Nanobody replacements against a bacterial YncE family protein

Target, a bacterial YncE family protein: MYAQSLFKIDIDAGTSELVMNTTLRPRHLNVTEDGKTLYMTVSSANTIYKIDTETDEIVDEVSPGLEPRSVTLSPDETALYVVNYNEATVSKIRTSDMTVIQKVNVDADPIGIDYDPVTNTVWVACYNGAIYVFDDQSTPL

Starting nanobody, numbered sequentially along the chain: QVQLQESGGGLVQPGGSLRLSCAASGSISSFKELGWYRQPPGKQREWVATIDNGGSTQYADSVKGRFAISRDNAKNTVYLQMNDLKPEDTAVYYCNAHSRSSNSWGQGTQVTVSS

Here is the predicted structure of the unmutated complex.
């Protein structure tokens, strides 16, 4: 069984600090532009954590689906989009209360996701070679 | 580890209805997400519907408007009401319950929609 951890690194000092043990495998990190909020997927816990980077504490969480992997933020940071590898779905999550507000099926084994802010579309890469593109109908949340 | 047992599957004609039940061996109120998945013949398992602890529901486009997920915390049971069934709904249906510390699957119940 793996011990899994989140570390904070001071690049200039060459030091690291253990922030938390995740007990299961973390997969992807996404940080807000102001650096104050960190989102971390933990695939085998089926969870995304919302972390306050000033206190290093988990302040919220969501179960977006089975085996979440890659995650991206909308440009206004009101929504997260995550691929759920083990169920072949993408979840849209409202960041203010960490609630799944939309979920869609994709084809097999979604592994990559990104937001295109020019077209307001969400792009999903699947292991079988398919690429899905979703029109993000952003709404005030 | 909570154990899940599906029931209510069977053979039904197109346009018919079935109600699936998923009985849990323990409390379901602590799970963050409860869901139904299905595996059609010769295809991979696909997501059908989920309900979170707050009661928010999500549905696959192929079943939206025809299926309804619900939960009864007092009975530790999750339901899937399936209306207007179509041949493409033929699959083994699986119940799932998960939180950050546990992930449970049922053994499945067969639904066959055939004329």
């Amino acid at each position: 069984m793996y011990a899994q951890s989140l570390f904070k690194i001071d690049i200039d000092a060459g030091t690291s600090e253990l922030v938390m043990n995740t007990t299961l495998r973390p997969r992807h990190l996404n940080v807000t532009e102001d650096g104050k909020t960190l989102y971390m997927t933990v695939s085998s816990a089926n969870t995304i954590y919302k972390i306050d980077t000033e206190t290093d504490e988990i302040v919220d969480e969501v179960s977006p689906g089975l085996e979440p992997r890659s995650v991206t933020l909308s440009p206004d940071e009101t929504a997260l989009y995550v691929v759920n590898y083990n169920e072949a779905t993408v979840s849209k999550i409202r960041t203010s209360d960490m609630t799944v507000i939309q979920k869609v099926n994709v084809d097999a084994d979604p592994i990559g996701i990104d937001y295109d802010p020019v077209t307001n579309t969400v792009w999903v890469a699947c292991y079988n070679g398919a690429i899905y593109v979703f029109d993000d109908q952003s709404t005030p949340l | 580890q909570v154990q899940l047992q599906e029931s209510g599957g069977g053979l039904v004609q197109p346009g018919g209805s079935l109600r699936l039940s998923c009985a849990a061996s323990g409390s379901i109120s602590s799970f963050k997400e409860l869901g139904w998945y299905r595996q059609p013949p010769g295809k991979q398992r696909e997501w059908v519907a989920t309900i979170d602890n707050g009661g928010s529901t999500q549905y696959a486009d192929s079943v939206k408007g025809r299926f309804a997920i619900s939960r009864d915390n007092a009975k530790n049971t999750v339901y899937l009401q399936m209306n207007d069934l179509k041949p493409e709904d033929t699959a083994v249906y699986y119940c799932n319950a998960h939180s950050r510390s546990s992930n449970s699957w049922g053994q499945g119940t067969q639904v066959t929609v055939s004329s």

Every structure and outcome here came from a computed prediction of the complex, with nothing measured at the bench.

1. Tryptophan in place of Asp52 in CDR2, with proline in place of Ser102 in CDR3, improved predicted binding. Neither original residue had a steady contact. Trp52 hydrogen-bonded to the backbone of target Ser63 and lay against Val100 and Lys103, while Pro102 met target Ser44. Binder His98 gained hydrogen bonds to target Ala45, Thr47 and Ser63, although binder Arg45 and Gln58 lost theirs to target Asn86 and Val100, respectively. Burying more surface probably helped, but the credit could not be divided between the replacements. This design became the parent.

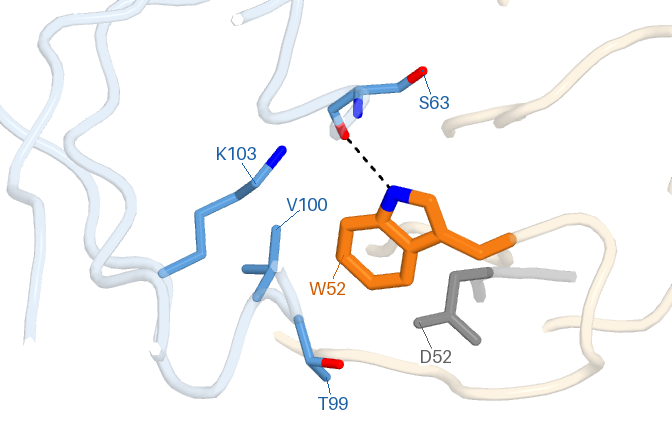
Tryptophan in place of Asp52, with the old side chain gray, the new one orange, and target Ser63, Thr99, Val100 and Lys103 blue. Here and below, any dashes link polar atoms that lie close in one sampled model; the description keeps to bonds found in a majority of the models.

2. Glutamate in place of Asn103 in CDR3 sharply reduced predicted binding. The asparagine had no consistent partner, and the variant could not be placed reliably on the target, so the contacts did not explain the loss. Repulsion from nearby target Glu67 was one possibility. The parent was kept.

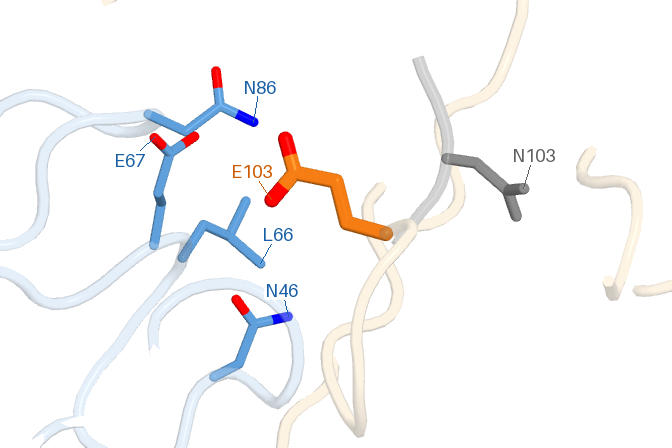
Glutamate in place of Asn103, laid onto the parent's pose near target Asn46, Leu66, Glu67 and Asn86.

3. With histidine in place of Thr50 and tryptophan in place of Gln58, both in CDR2, predicted binding was greatly reduced. Thr50 had grazed target Lys103, while Gln58 had hydrogen-bonded to the backbone of target Ile101 and rested against Gln102. The variant gave no dependable binding arrangement. Either larger ring might have crowded this target strand, and both were dropped.

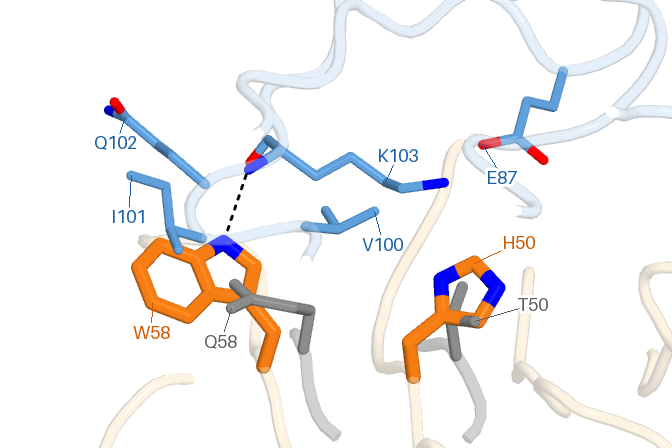
Histidine in place of Thr50 and tryptophan in place of Gln58, with target Glu87, Val100, Ile101, Gln102 and Lys103.

4. This step put phenylalanine in place of Trp52 and valine in place of Gln58, and predicted binding fell steeply. Phe52 still met target Val100 but lost Lys103 and, having no ring NH, the hydrogen bond to the Ser63 backbone. Val58 kept neither of glutamine's contacts, perhaps because it was too short. Binder His98 also shifted from target Ala45 and Asn46 toward Gly65 and Leu66. Either CDR2 loss could have mattered, and the parent stayed.

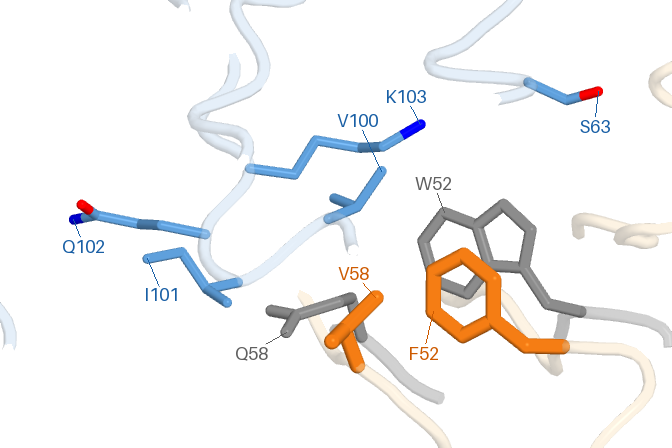
Phenylalanine in place of Trp52 and valine in place of Gln58, beside target Ser63 and Val100 through Lys103.

5. Arginine in place of Thr50, on its own, caused a large reduction in predicted binding. Threonine had only brushed target Lys103, and with arginine the nanobody's position became uncertain. A long, positive side chain next to that lysine could have brought both crowding and repulsion. Crowding would also fit the histidine variant in step 3. Thr50 was retained.

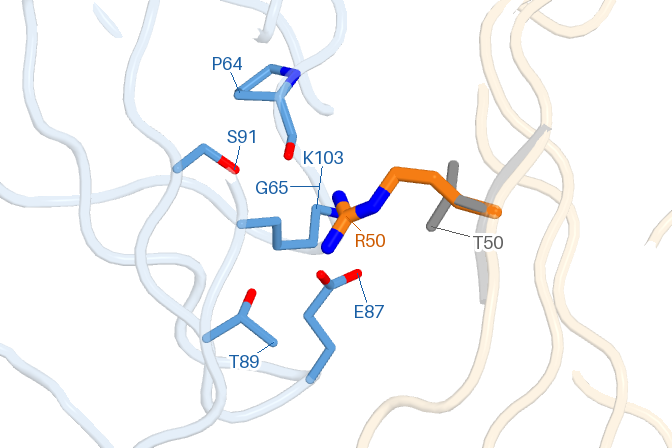
Arginine in place of Thr50, overlaid on the parent's pose among target Pro64, Gly65, Glu87, Thr89 and Lys103.

6. Methionine in place of Glu33 in CDR1 and leucine in place of Arg100 in CDR3 left predicted binding much reduced. Glu33 had sat close to the like charge of target Glu87, and Arg100 had lightly touched target Leu24 and Ser44. Removing a repulsion might have seemed helpful, but exchanging both charges for hydrophobic side chains yielded no reliable complex. The cause remained unclear, and neither replacement was kept.

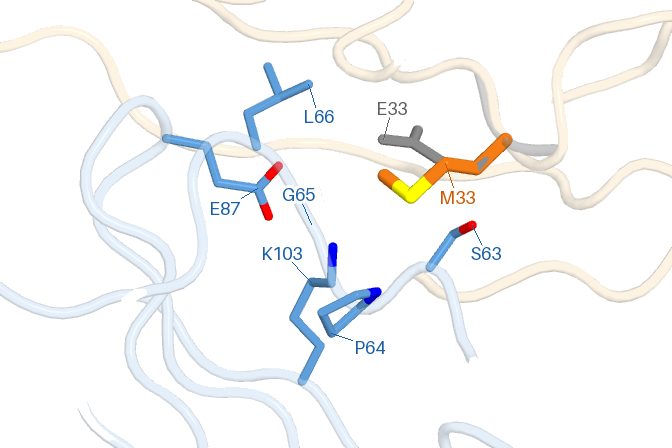
Methionine in place of Glu33, set onto the parent's pose near target Ser63, Gly65, Leu66, Glu87 and Lys103.

7. Tyrosine in place of His98 together with valine in place of Arg100, both in CDR3, strongly reduced predicted binding. His98 had hydrogen-bonded to target Thr47, Ser63 and the Ala45 backbone, and had leaned on Asn46. Tyr98 merely rested against target Ser63, and the new valine found no steady partner. Binder Trp52 also lost its hold on target Ser63 and Lys103. The larger ring may have fitted this polar patch poorly, though its effect was not isolated. The pair was discarded.

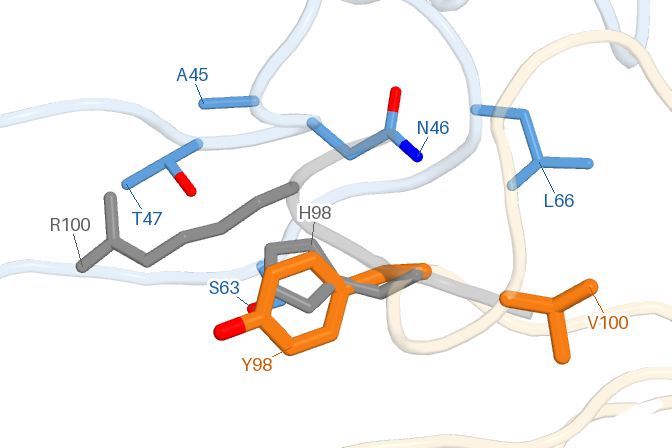
Tyrosine in place of His98 and valine in place of Arg100, with target Ala45, Asn46, Thr47, Ser63 and Leu66.

8. When methionine went in place of Thr50 and serine in place of Asn96, predicted binding was far lower. In the parent, Thr50 had skimmed target Lys103 and Asn96 of CDR3 had packed against target Leu66, whereas the variant had no trustworthy placement. Extra bulk at binder position 50 was again a suspect, but the shorter serine might also have uncovered part of Leu66. The parent stood.

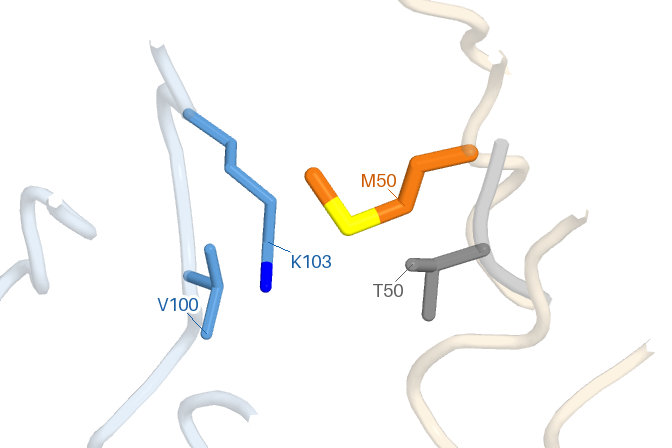
Methionine in place of Thr50, next to target Val100 and Lys103.

9. Leucine in place of Gln58 improved predicted binding. Glutamine had offered a hydrogen bond to the target Ile101 backbone and contact with Gln102, whereas leucine lay along Val100, Ile101 and Gln102 together. The gain came even though binder Trp52 lost target Lys103 and binder His98 lost target Ala45 and Asn46. This partly hydrophobic strand seemed to suit a nonpolar side chain with more reach than valine and less bulk than tryptophan, although those two had only been tried alongside other replacements. The Leu58 design became the parent.

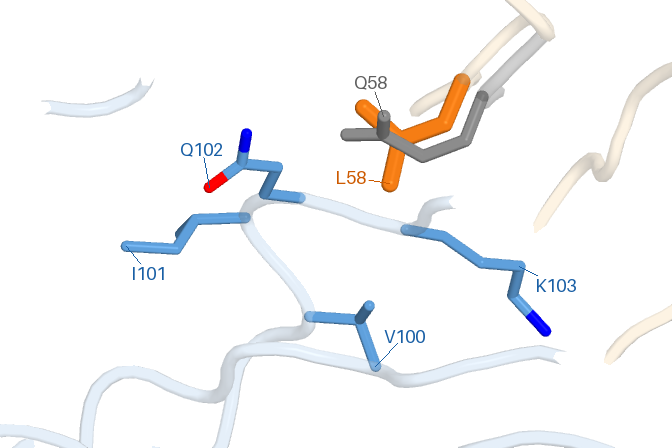
Leucine in place of Gln58, alongside target Val100, Ile101, Gln102 and Lys103.

10. Glutamate in place of His98 and lysine in place of Arg100 left predicted binding essentially unchanged. Glu98 preserved the packing against target Ser63 and added a hydrogen bond from its own backbone to target Asn46. Lys100 traded arginine's glancing contacts with target Leu24 and Ser44 for an equally faint one with Asn46. A flexible polar residue could apparently stand in for histidine, at least in this pairing, but the variant was not adopted.

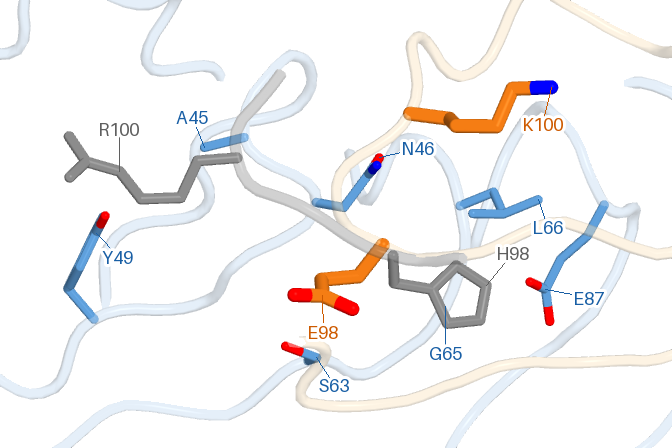
Glutamate in place of His98 and lysine in place of Arg100, near target Ala45, Asn46, Ser63, Gly65 and Leu66.

11. Leucine in place of Ser99 with arginine in place of Ser101, both in CDR3, made no appreciable difference to predicted binding. The backbone hydrogen bond from Ser99 to target Asn46 gave way to a light touch, and Arg101 lost serine's marginal contact with target Ser44. Binder His98 regained packing against target Asn46, which may have compensated. The larger side chains found little to do, and both serines stayed.

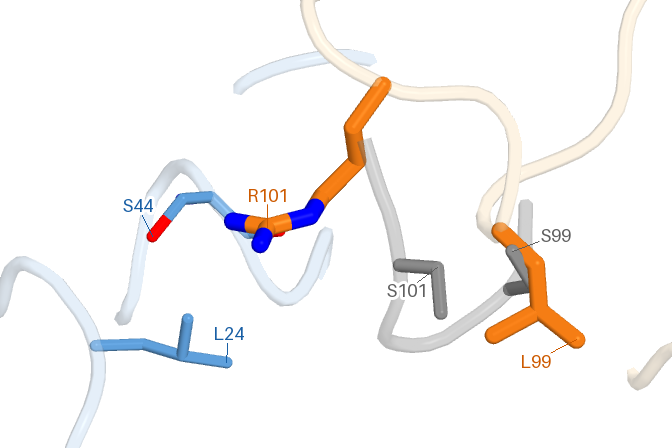
Leucine in place of Ser99 and arginine in place of Ser101, with target Leu24 and Ser44.

12. In CDR1, tyrosine in place of Lys32 and glutamine in place of Glu33 reduced predicted binding severely. Lys32 had formed a salt bridge with target Glu61, while Glu33 had only grazed target Ser63 and Gly65. No convincing arrangement emerged for the variant. Losing the charge pair was a plausible contributor, though this step could not separate it from the glutamine. Neither was carried forward.

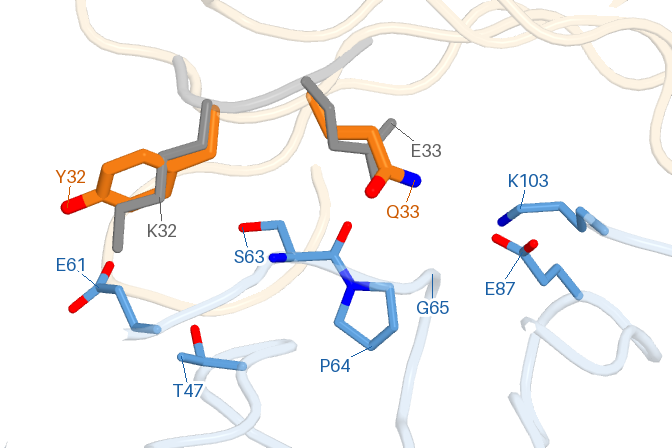
Tyrosine in place of Lys32 and glutamine in place of Glu33, laid onto the parent's pose by target Glu61, Ser63, Gly65 and Glu87.

13. Tyrosine in place of Lys32, this time with threonine in place of Ser99, reduced predicted binding. Thr99 maintained the backbone hydrogen bond to target Asn46, but Tyr32 gave up the salt bridge with target Glu61 and made no steady contact in return. That pointed to the missing positive charge as the likelier cause, without clearing the threonine. The parent was retained.

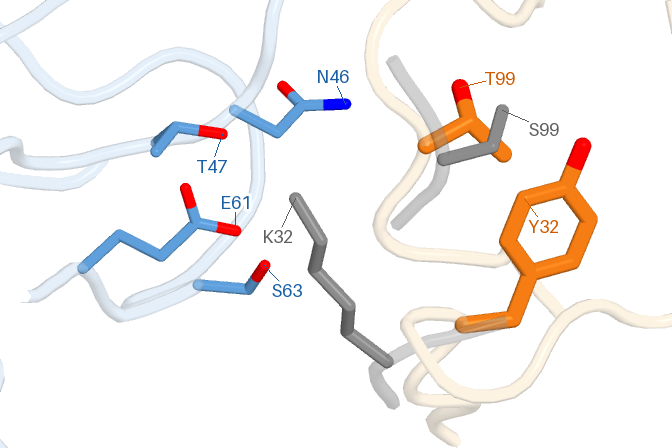
Tyrosine in place of Lys32 and threonine in place of Ser99, with target Asn46, Thr47, Glu61 and Ser63.

14. Glutamate in place of Asn103, now on the Leu58 parent, again greatly reduced predicted binding. Here the asparagine had hydrogen-bonded to target Asn46, and the variant could not be positioned with confidence. Glutamate is longer, negatively charged and lacks the amide's hydrogen-bond donor. Since it had also hurt in step 2, before that bond appeared, charge or size probably mattered too. Asn103 stayed.

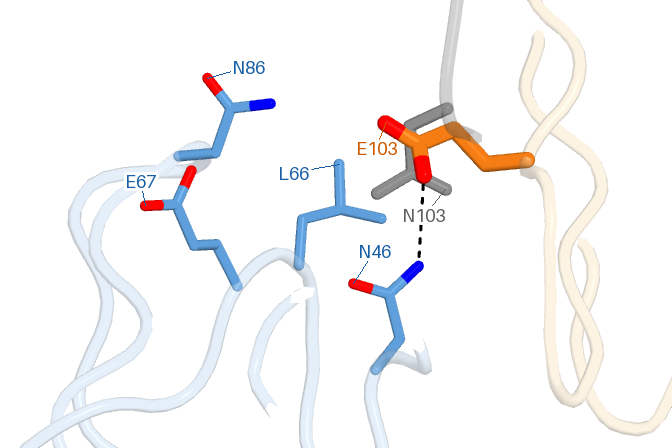
Glutamate in place of Asn103, among target Asn46, Leu66, Glu67 and Asn86.

15. With phenylalanine in place of His98 as the only replacement, predicted binding was reduced. Phe98 kept the contact with target Ser63, packed against target Asn46 and bonded to it through its own backbone, so the contacts alone did not explain the decline. Taken with the tyrosine and glutamate variants, the result suggested that six-membered aromatic rings suited this polar surface poorly. His98 was kept.

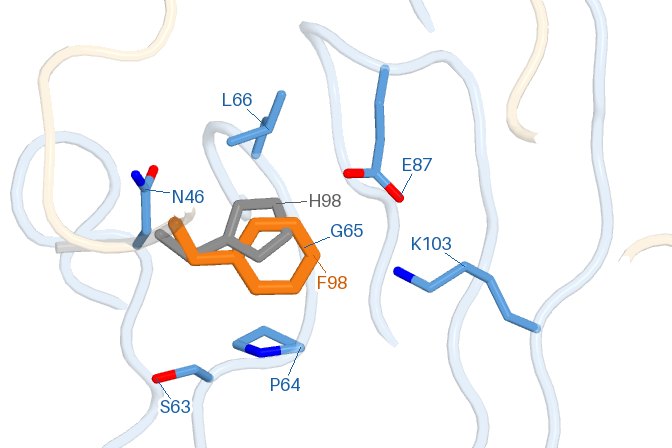
Phenylalanine in place of His98, beside target Asn46, Ser63, Pro64, Gly65 and Leu66.

16. Alanine in place of Glu33 in CDR1 and aspartate in place of Gly54 in CDR2 improved predicted binding. Ala33 lost glutamate's faint contacts with target Ser63 and Gly65, and binder position 54 had no steady partner before or after. Binder Lys32 gained packing against target Ser63. Removing an acid that had earlier sat near target Glu87 may have helped, as might a change in CDR2 flexibility, but the contacts settled neither idea. Both replacements entered the parent.

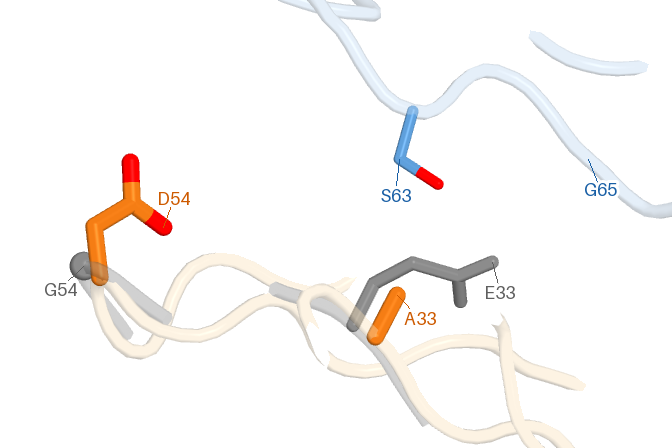
Alanine in place of Glu33 and aspartate in place of Gly54, with target Ser63 and Gly65.

17. Leucine in place of Trp52 and serine in place of Asn103 lowered predicted binding. Leu52 lost the hydrogen bond to the target Ser63 backbone and scarcely reached Val100. Asn103 had bonded to target Asn46 and packed against Leu66, whereas Ser103 only brushed those residues and Asn86. Binder Leu58 also slipped off target Ile101 and Gln102. Both smaller side chains appeared to underfill their sites, and neither was adopted.

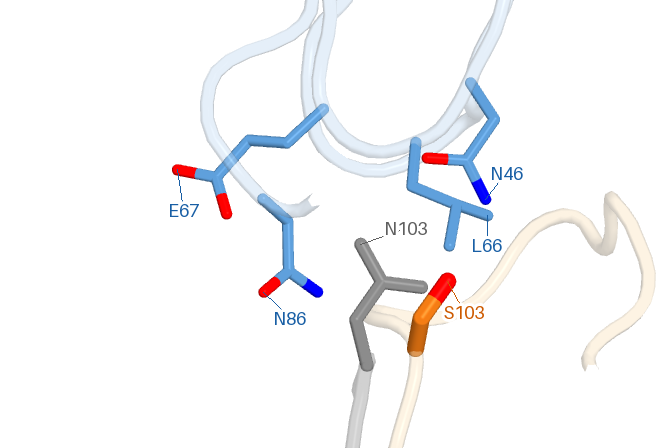
Serine in place of Asn103, near target Asn46, Leu66, Glu67 and Asn86.

The best design overall came from step 16. It carried Ala33, Trp52, Asp54, Leu58 and Pro102, its interface was modelled with confidence, and its predicted binding was greatly improved over the start.

Final nanobody: QVQLQESGGGLVQPGGSLRLSCAASGSISSFKALGWYRQPPGKQREWVATIWNDGSTLYADSVKGRFAISRDNAKNTVYLQMNDLKPEDTAVYYCNAHSRSPNSWGQGTQVTVSS

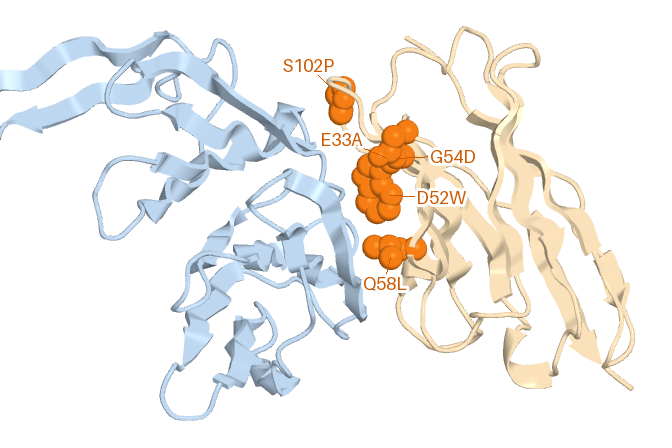
The whole final complex, with the target pale blue, the nanobody pale orange and the side chains that differ from the start as orange spheres.

Against this target, the predictions favored hydrophobic CDR2 side chains along the target strand from Val100 to Gln102. Leucine at binder position 58 was the only gain isolated as a single replacement. At position 52, tryptophan combined a broad ring with a hydrogen-bond donor for the target Ser63 backbone. The polar side of the site favored a positive binder Lys32 opposite target Glu61, a polar residue such as histidine at position 98 against target Ser63, and the neutral amide of binder Asn103 between target Asn46 and Leu66.

The framework also carried much of the modelled interface, though it was never varied. Binder Tyr37 and Trp105 joined Asn96 of CDR3 around target Leu66, and Tyr37 hydrogen-bonded to target Glu87. Binder Trp47 covered target Thr89, Lys103 and Asn105, while binder Gln44 bonded to the backbone of target Asp107 and Ala108.

On the binder, the predictions most clearly disfavored glutamate at 103, arginine at 50 and phenylalanine at 98. Paired replacements also argued, less directly, against other bulky residues at 50, smaller ones at 52 and losing the charge at 32. Alanine at 33 with aspartate at 54 was favored as a pair, while larger side chains at 99 and 101 brought no predicted benefit.